# Editing a nanobody against NrdH-redoxin

Target, NrdH-redoxin from the FCB group: MKKVTIYSKPDCHLCDIAKERVLNVQKRVPFELEMVDIRGTQVLFDRYCEKIPVVAIDEQEIFVYRVSEKVLEKKLQE

Starting nanobody, numbered sequentially along the chain: QVQLVESGGGLVQPGGSLRLSCAASGFSIEDYAMGWYRQAPGKQRELVARFVSDGFTFYADSVKGRFTISGDNAKNTVYLQMNSLKPEDTAVYYCNALDISDGILESLKTYWGQGTQVTVSS

In silico complex, binder last:
């Protein structure tokens, strides 16, 4: 089963939109969802503070800022 | 065709202010991640500020509280208001646009303006 990770933080409107879109895809395609708050470590913050949300599939970064449900669904079935 | 035209650079004393403009054509700034980068002589180009109309704004630590990025959708123009300028802010400032319509990192299309010089000197 694939794992989708959303790198985000509180008070991030784009992150909320991205999560909503990822959850919509999850209704159709099974995967594990992990939410990661980038404020959790300095390494995460340094990597992502300029670009959130970032959405990864099995730790491979695929999307930045916005998520396409169609493309996410396709990527999960590859 | 996509074009980004910067203006508003110049010579200013420390503590002064400048407002940079980036007039965009060939796309709507609402659909792109807009940004300002700067490059000082002998240094790599660095991100100064990023703006996505859906509610994302980023500022480099070196400019937080002094610089403000904003957009005017009616004029299709992005601004960088630079206050309390320091000699360390001296650089060529570049407007940048990222096509984020599908958000795919691997295939992001990016566009750059020609740059505008900002010099902060006594």
């Amino acid at each position: 089963m694939k794992k989708v990770t959303i790198y985000s933080k509180p008070d991030c409107h784009l992150c909320d939109i991205a999560k909503e879109r990822v959850l919509n895809v999850q209704k159709r395609v099974p995967f594990e969802l992990e939410m990661v708050d980038i404020r959790g470590t300095q390494v995460l913050f340094d990597r992502y503070c300029e670009k959130i949300p970032v959405v990864a599939i099995d730790e491979q970064e695929i999307f930045v800022y916005r998520v396409s449900e169609k493309v996410l669904e396709k990527k999960l079935q590859e | 065709q996509v074009q980004l035209v910067e203006s508003g650079g110049g010579l200013v004393q420390p503590g002064g202010s400048l407002r940079l403009s980036c007039a965009a054509s060939g796309f709507s700034i609402e659909d792109y991640a807009m940004g300002w980068y700067r490059q000082a002589p002998g240094k790599q180009r660095e991100l100064v500020a990023r703006f996505v109309s859906d509610g994302f704004t980023f500022y480099a630590d070196s400019v937080k509280g002094r610089f403000t990025i904003s957009g005017d959708n009616a004029k299709n123009t992005v601004y960088l208001q630079m206050n309390s300028l320091k000699p360390e802010d001296t650089a060529v400032y570049y407007c940048n646009a990222l096509d984020i319509s599908d958000g795919i990192l691997e295939s992001l299309k990016t566009y750059w303006g020609q740059g505008t010089q900002v010099t902060v000197s006594s």

Every structure and outcome here is computed, and none has been measured.

## Step 1

What does serine in place of Gly103, in the binder's CDR3, do?

Prediction: It is expected to hurt, so the starting design remains the template, the best design so far. Serine keeps the backbone hydrogen bond with target Val64 and adds one to target Arg66, but binder Leu108 loses contact with Val64. The loop may need glycine's conformational freedom.

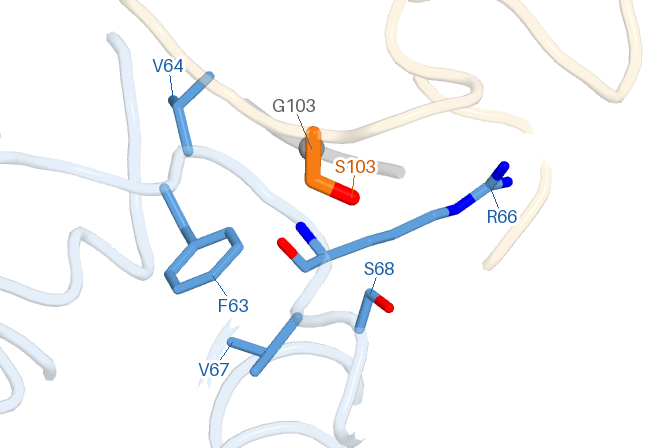
Serine in place of Gly103 near target Val64 and Arg66, with old side chains gray, new ones orange and target residues blue. The close-ups each come from a single predicted structure, whose polar contacts are dashed; the description keeps to bonds found in a majority of the models.

## Step 2

What about aspartate in place of Glu30 in CDR1, with glutamine in place of Gly103?

Prediction: The pair underperforms in silico and is dropped. Position 30 keeps its backbone hydrogen bond to target Arg66, but Gln103 loses the one with target Val64. CDR3 gains contacts with target Ile62 and Ser68 while leaving Val71, suggesting that the loop has shifted.

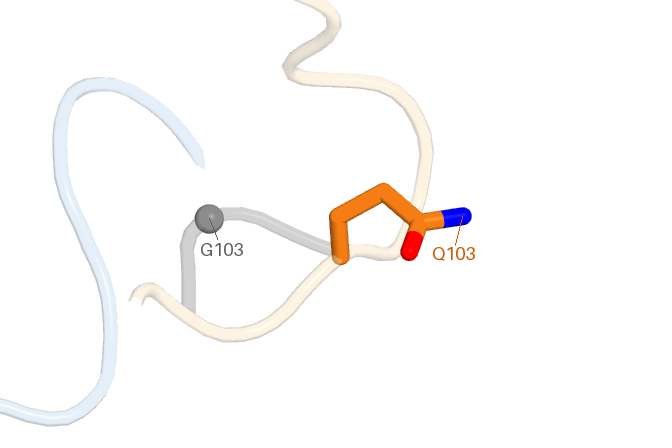
Glutamine in place of Gly103, with the old binder laid onto the new pose.

## Step 3

How does the binder fare with leucine in place of Asp54 in CDR2 and threonine in place of Gly103?

Prediction: It is expected to be a much weaker binder, and the template stands. No reliable pose emerges. Leucine cannot form Asp54's salt bridge with target Arg66, and branched threonine may strain CDR3, so either edit could be responsible.

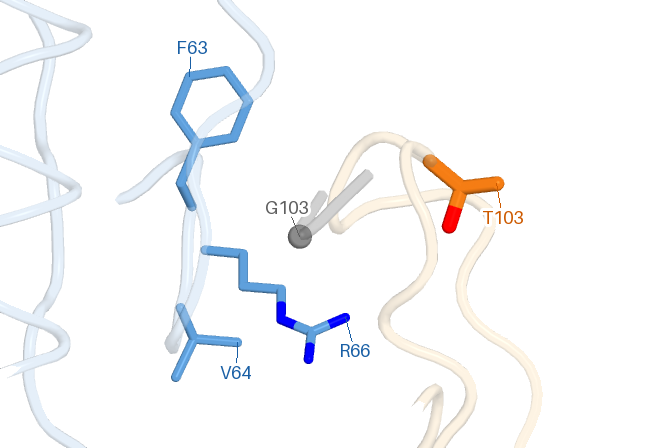
Threonine in place of Gly103, laid onto the earlier pose beside target Phe63, Val64 and Arg66.

## Step 4

What follows from arginine in place of Glu30 and glutamate in place of Asp54?

Prediction: Together they are predicted to boost binding, and both enter the template. Position 30 still bonds to target Arg66 through its backbone, while position 54 still touches target Leu14 and pairs with Arg66. These unchanged contacts do not explain the gain, though altered charge or glutamate's longer reach might.

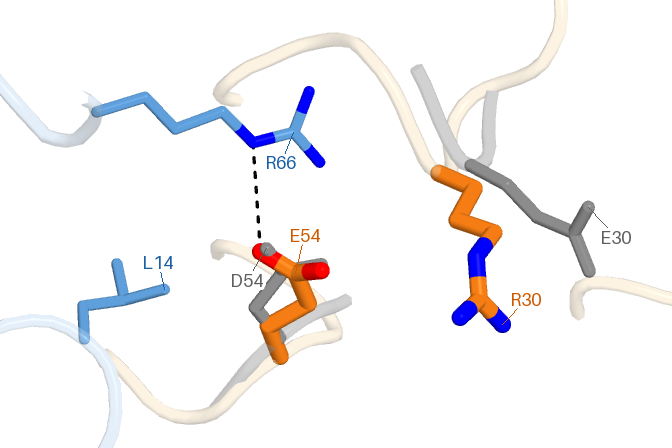
Arginine in place of Glu30 and glutamate in place of Asp54, with target Leu14 and Arg66.

## Step 5

What happens with isoleucine in place of Phe58 in CDR2 and tyrosine in place of Leu108 in CDR3?

Prediction: The variant badly underperforms in silico and is discarded. In the template, Phe58 rests against target Cys49 and Glu50, and Leu108 against target Val64. The variant cannot be placed with confidence, perhaps because one patch loses a flat ring while the other must accommodate one.

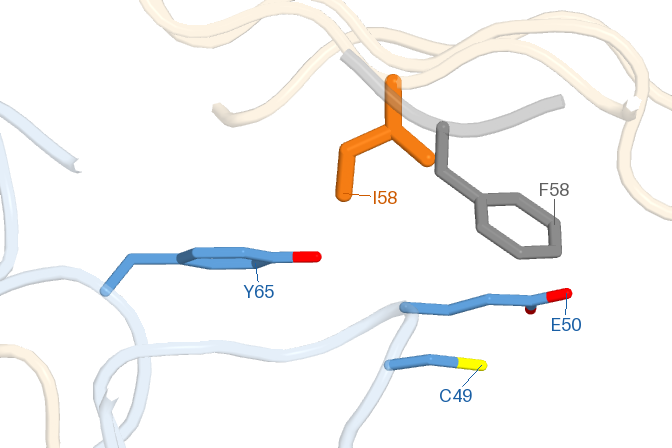
Isoleucine in place of Phe58, with target Cys49, Glu50 and Tyr65.

## Step 6

What is the effect of glycine in place of Ile104 in CDR3?

Prediction: This edit is predicted to diminish binding sharply, so isoleucine stays. Ile104 covers target Phe63 and Val71, whereas glycine only grazes target Ile62 and Phe63. Removing the side chain probably exposes a hydrophobic patch and loosens the loop.

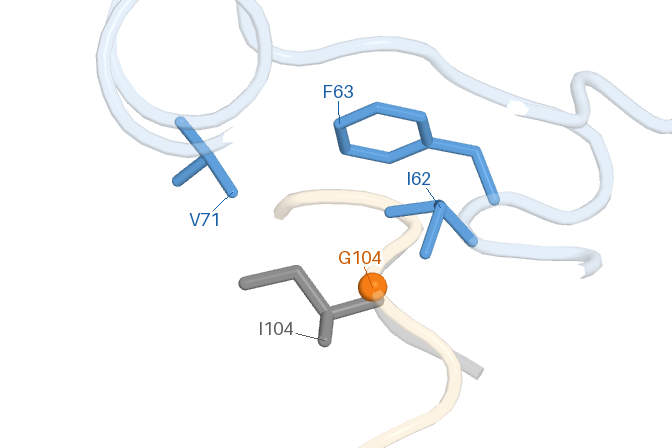
Glycine in place of Ile104, with target Ile62, Phe63 and Val71.

## Step 7

How about lysine in place of Arg30, plus aspartate in place of Ser101 in CDR3?

Prediction: A weaker binder is expected, and neither edit is kept. Lys30 retains the backbone bond to target Arg66, which Asp101 only brushes, as serine does. Binder Glu54 slips off target Leu14, but the contacts offer no firm explanation.

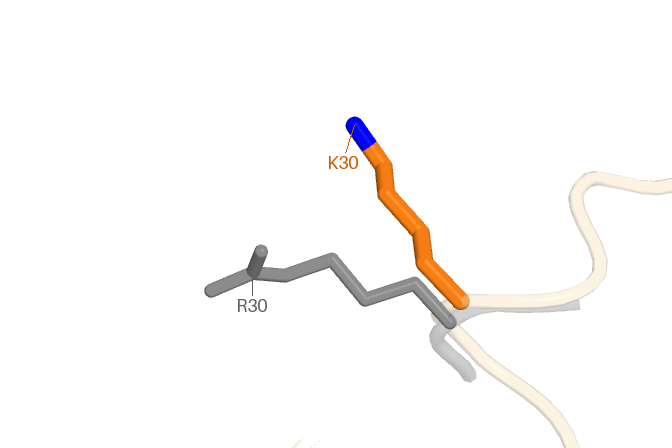
Lysine in place of Arg30 on the binder.

## Step 8

What comes of leucine in place of Arg50 in CDR2 and tyrosine in place of Asp102 in CDR3?

Prediction: The pair is expected to hurt greatly and is set aside. Arg50 lightly touches target Glu50 and Tyr65, while leucine settles against Glu50. Position 102 stays marginal, near target Phe63, Arg66 and Ser68. These small changes hardly explain the result, but the lost charges may have complemented Glu50 and Arg66 from a distance.

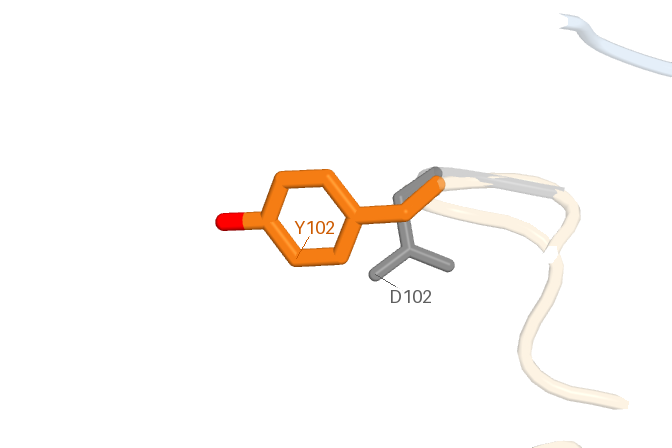
Tyrosine in place of Asp102 on the binder.

## Step 9

What does glutamate in place of Ser101 do?

Prediction: Binding is predicted to stay about the same, and the template keeps serine. Either side chain only skims target Arg66. Binder Glu54 loses both its contact with target Leu14 and its salt bridge with Arg66, which suggests that neither is indispensable.

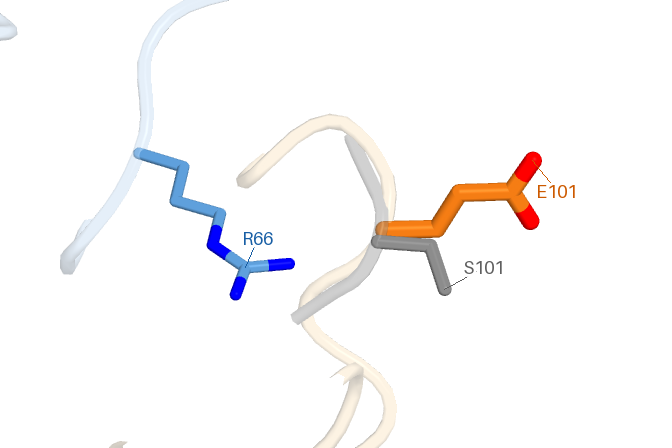
Glutamate in place of Ser101, beside target Arg66.

## Step 10

How do valine in place of Ala33 in CDR1 and tyrosine in place of Glu54 fare?

Prediction: They are predicted to diminish binding and are not adopted. Valine, like alanine, meets target Tyr65. Tyr54 keeps target Leu14 and trades the Arg66 salt bridge for contact with target His13. Binder Arg50 gains polar bonds to target Glu50 and Tyr65, but binder Arg30 releases Arg66 and binder Val52 leaves Tyr65. The losses apparently outweigh the gains.

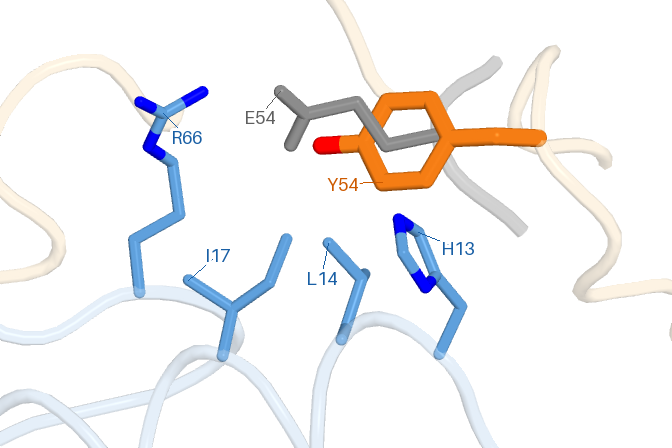
Tyrosine in place of Glu54, with target His13, Leu14, Ile17 and Arg66.

## Step 11

What about threonine in place of Ala33, with glutamine in place of Ile100 in CDR3?

Prediction: This is expected to be a far weaker binder, leaving the template unchanged. Ala33 and Ile100 both lie against target Tyr65, with Ile100 also reaching target Arg66. The variant has no dependable pose, but polar groups plausibly suit this packing around an aromatic ring poorly.

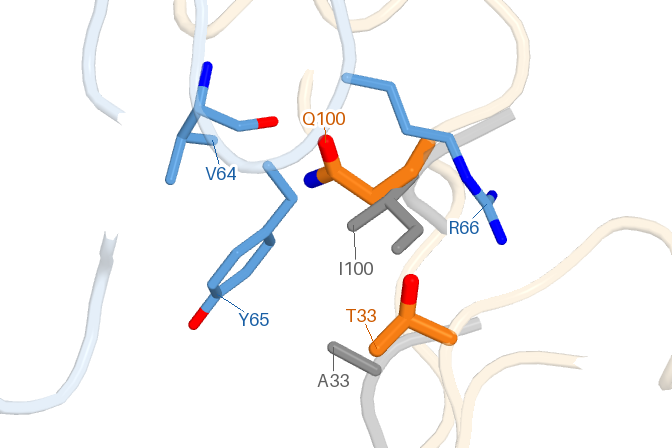
Threonine in place of Ala33 and glutamine in place of Ile100, with target Val64, Tyr65 and Arg66.

## Step 12

What happens with leucine in place of Phe56 in CDR2?

Prediction: Leucine underperforms in silico, so phenylalanine remains. The ring spans target Leu14, Glu50, Ile52 and Tyr65, while leucine reaches only Leu14 and Tyr65. A new hydrogen bond from binder Arg50 to Tyr65 seems not to repay the lost coverage.

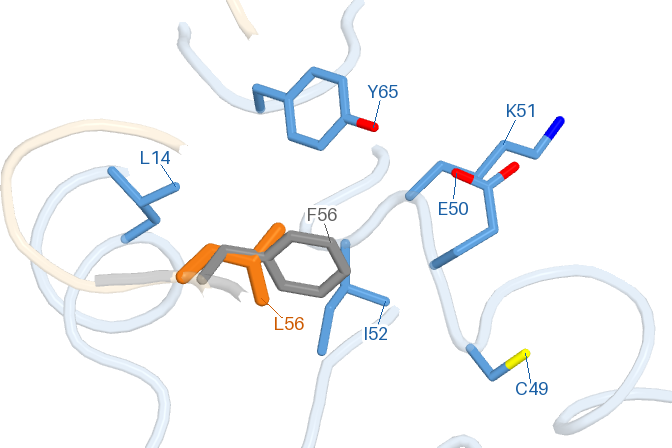
Leucine in place of Phe56, with target Leu14, Glu50, Ile52 and Tyr65.

## Step 13

What is the effect of threonine in place of Ser101?

Prediction: It is expected to help, and Thr101 joins the template. Like serine, it makes only glancing contact with target Arg66, so the contacts leave the gain unexplained. Its branched side chain may steady CDR3.

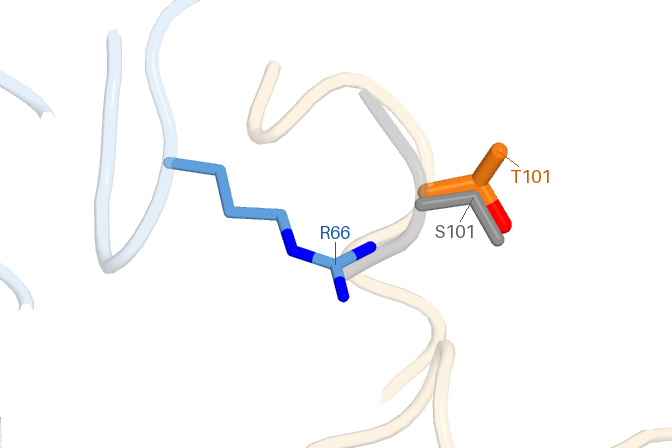
Threonine in place of Ser101, beside target Arg66.

## Step 14

How does phenylalanine in place of Leu105 in CDR3 fare?

Prediction: It is predicted to diminish binding severely, and leucine is retained. The backbone bond with target Ile62 and the contact with target Val64 survive, but packing moves from target Glu61 to Ile62. The larger, rigid ring may fit this strand poorly.

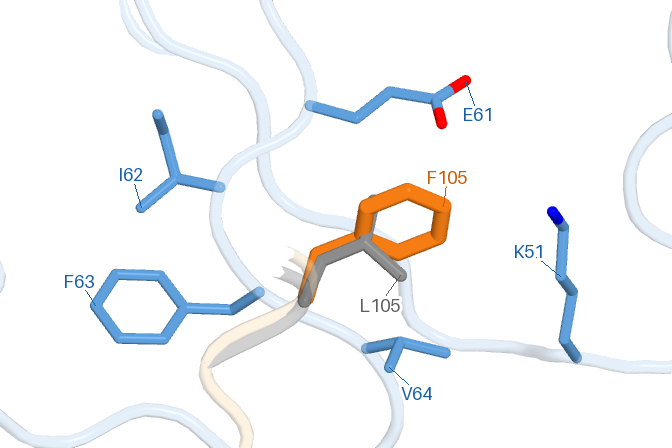
Phenylalanine in place of Leu105, with target Glu61, Ile62 and Val64.

## Step 15

What follows from isoleucine in place of Leu98 and methionine in place of Leu108, both in CDR3?

Prediction: The variant outperforms the template in silico and replaces it. Leu98 grazes target Tyr65, whereas Ile98 has no lasting target contact. Met108 lies on target Val64, as leucine does. Flexible methionine may fit more closely, or isoleucine may support the loop, but their effects cannot be separated.

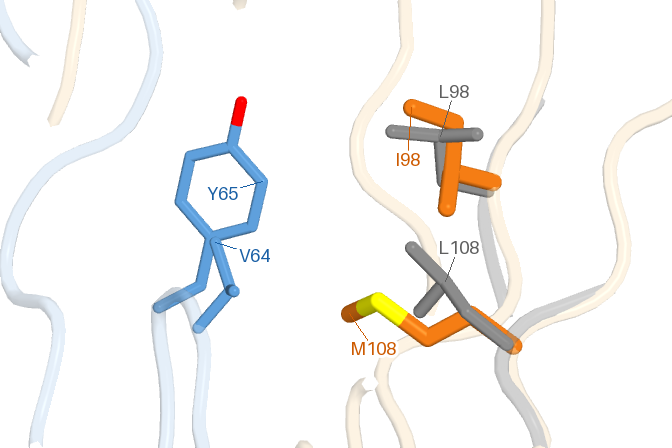
Isoleucine in place of Leu98 and methionine in place of Leu108, with target Val64 and Tyr65.

## Step 16

What comes of tyrosine in place of Asp31 in CDR1 and arginine in place of Phe56?

Prediction: The edits are expected to hurt a great deal and are left out. Target Arg66 loses its salt bridge with binder Asp31 and its bond to binder Arg30. Arg56 still touches target Leu14 but exchanges the ring's other packing for hydrogen bonds to the backbone of target Cys49 and Ile52. Even with a new salt bridge from binder Glu106 to target Lys75, the polar gains appear insufficient.

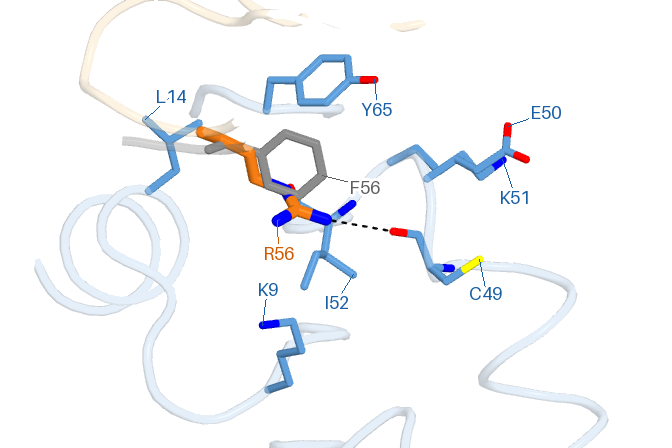
Arginine in place of Phe56, with target Leu14, Cys49, Ile52 and Tyr65.

## What does this target want from a binder?

The best design carries Arg30, Glu54, Ile98, Thr101 and Met108. It has a confidently modelled interface and is expected to be a much stronger binder than the start.

Final design: QVQLVESGGGLVQPGGSLRLSCAASGFSIRDYAMGWYRQAPGKQRELVARFVSEGFTFYADSVKGRFTISGDNAKNTVYLQMNSLKPEDTAVYYCNAIDITDGILESMKTYWGQGTQVTVSS

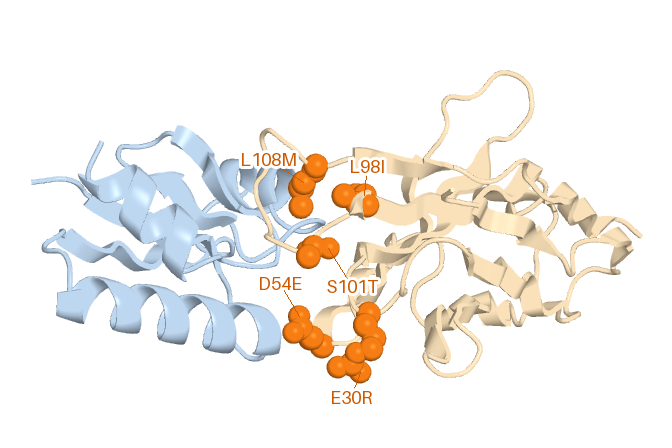
The final complex, with the target pale blue, the binder pale orange and side chains that differ from the start as orange spheres.

The predictions favor a CDR3 that lies along the target strand from Glu61 to Val64, held by backbone hydrogen bonds from binder positions 103 and 105. They prefer glycine at 103 and nonaromatic, hydrophobic side chains nearby: Ile104 over target Phe63 and Val71, and Leu105 and Met108 on target Val64.

They also favor an aromatic ring at binder position 56, spanning target Leu14, Glu50, Ile52 and Tyr65. Paired edits suggest, less certainly, keeping the binder's small Ala33, aromatic Phe58, hydrophobic Ile100 and charged Arg50 and Asp102, along with acidic residues at 31 and 54 facing target Arg66.

The predicted gains come from edits that preserve the main contacts. The predictions disfavor replacing Gly103, stripping the side chain from 104, putting a ring at 105 or removing the one at 56, even when new hydrogen bonds appear in exchange.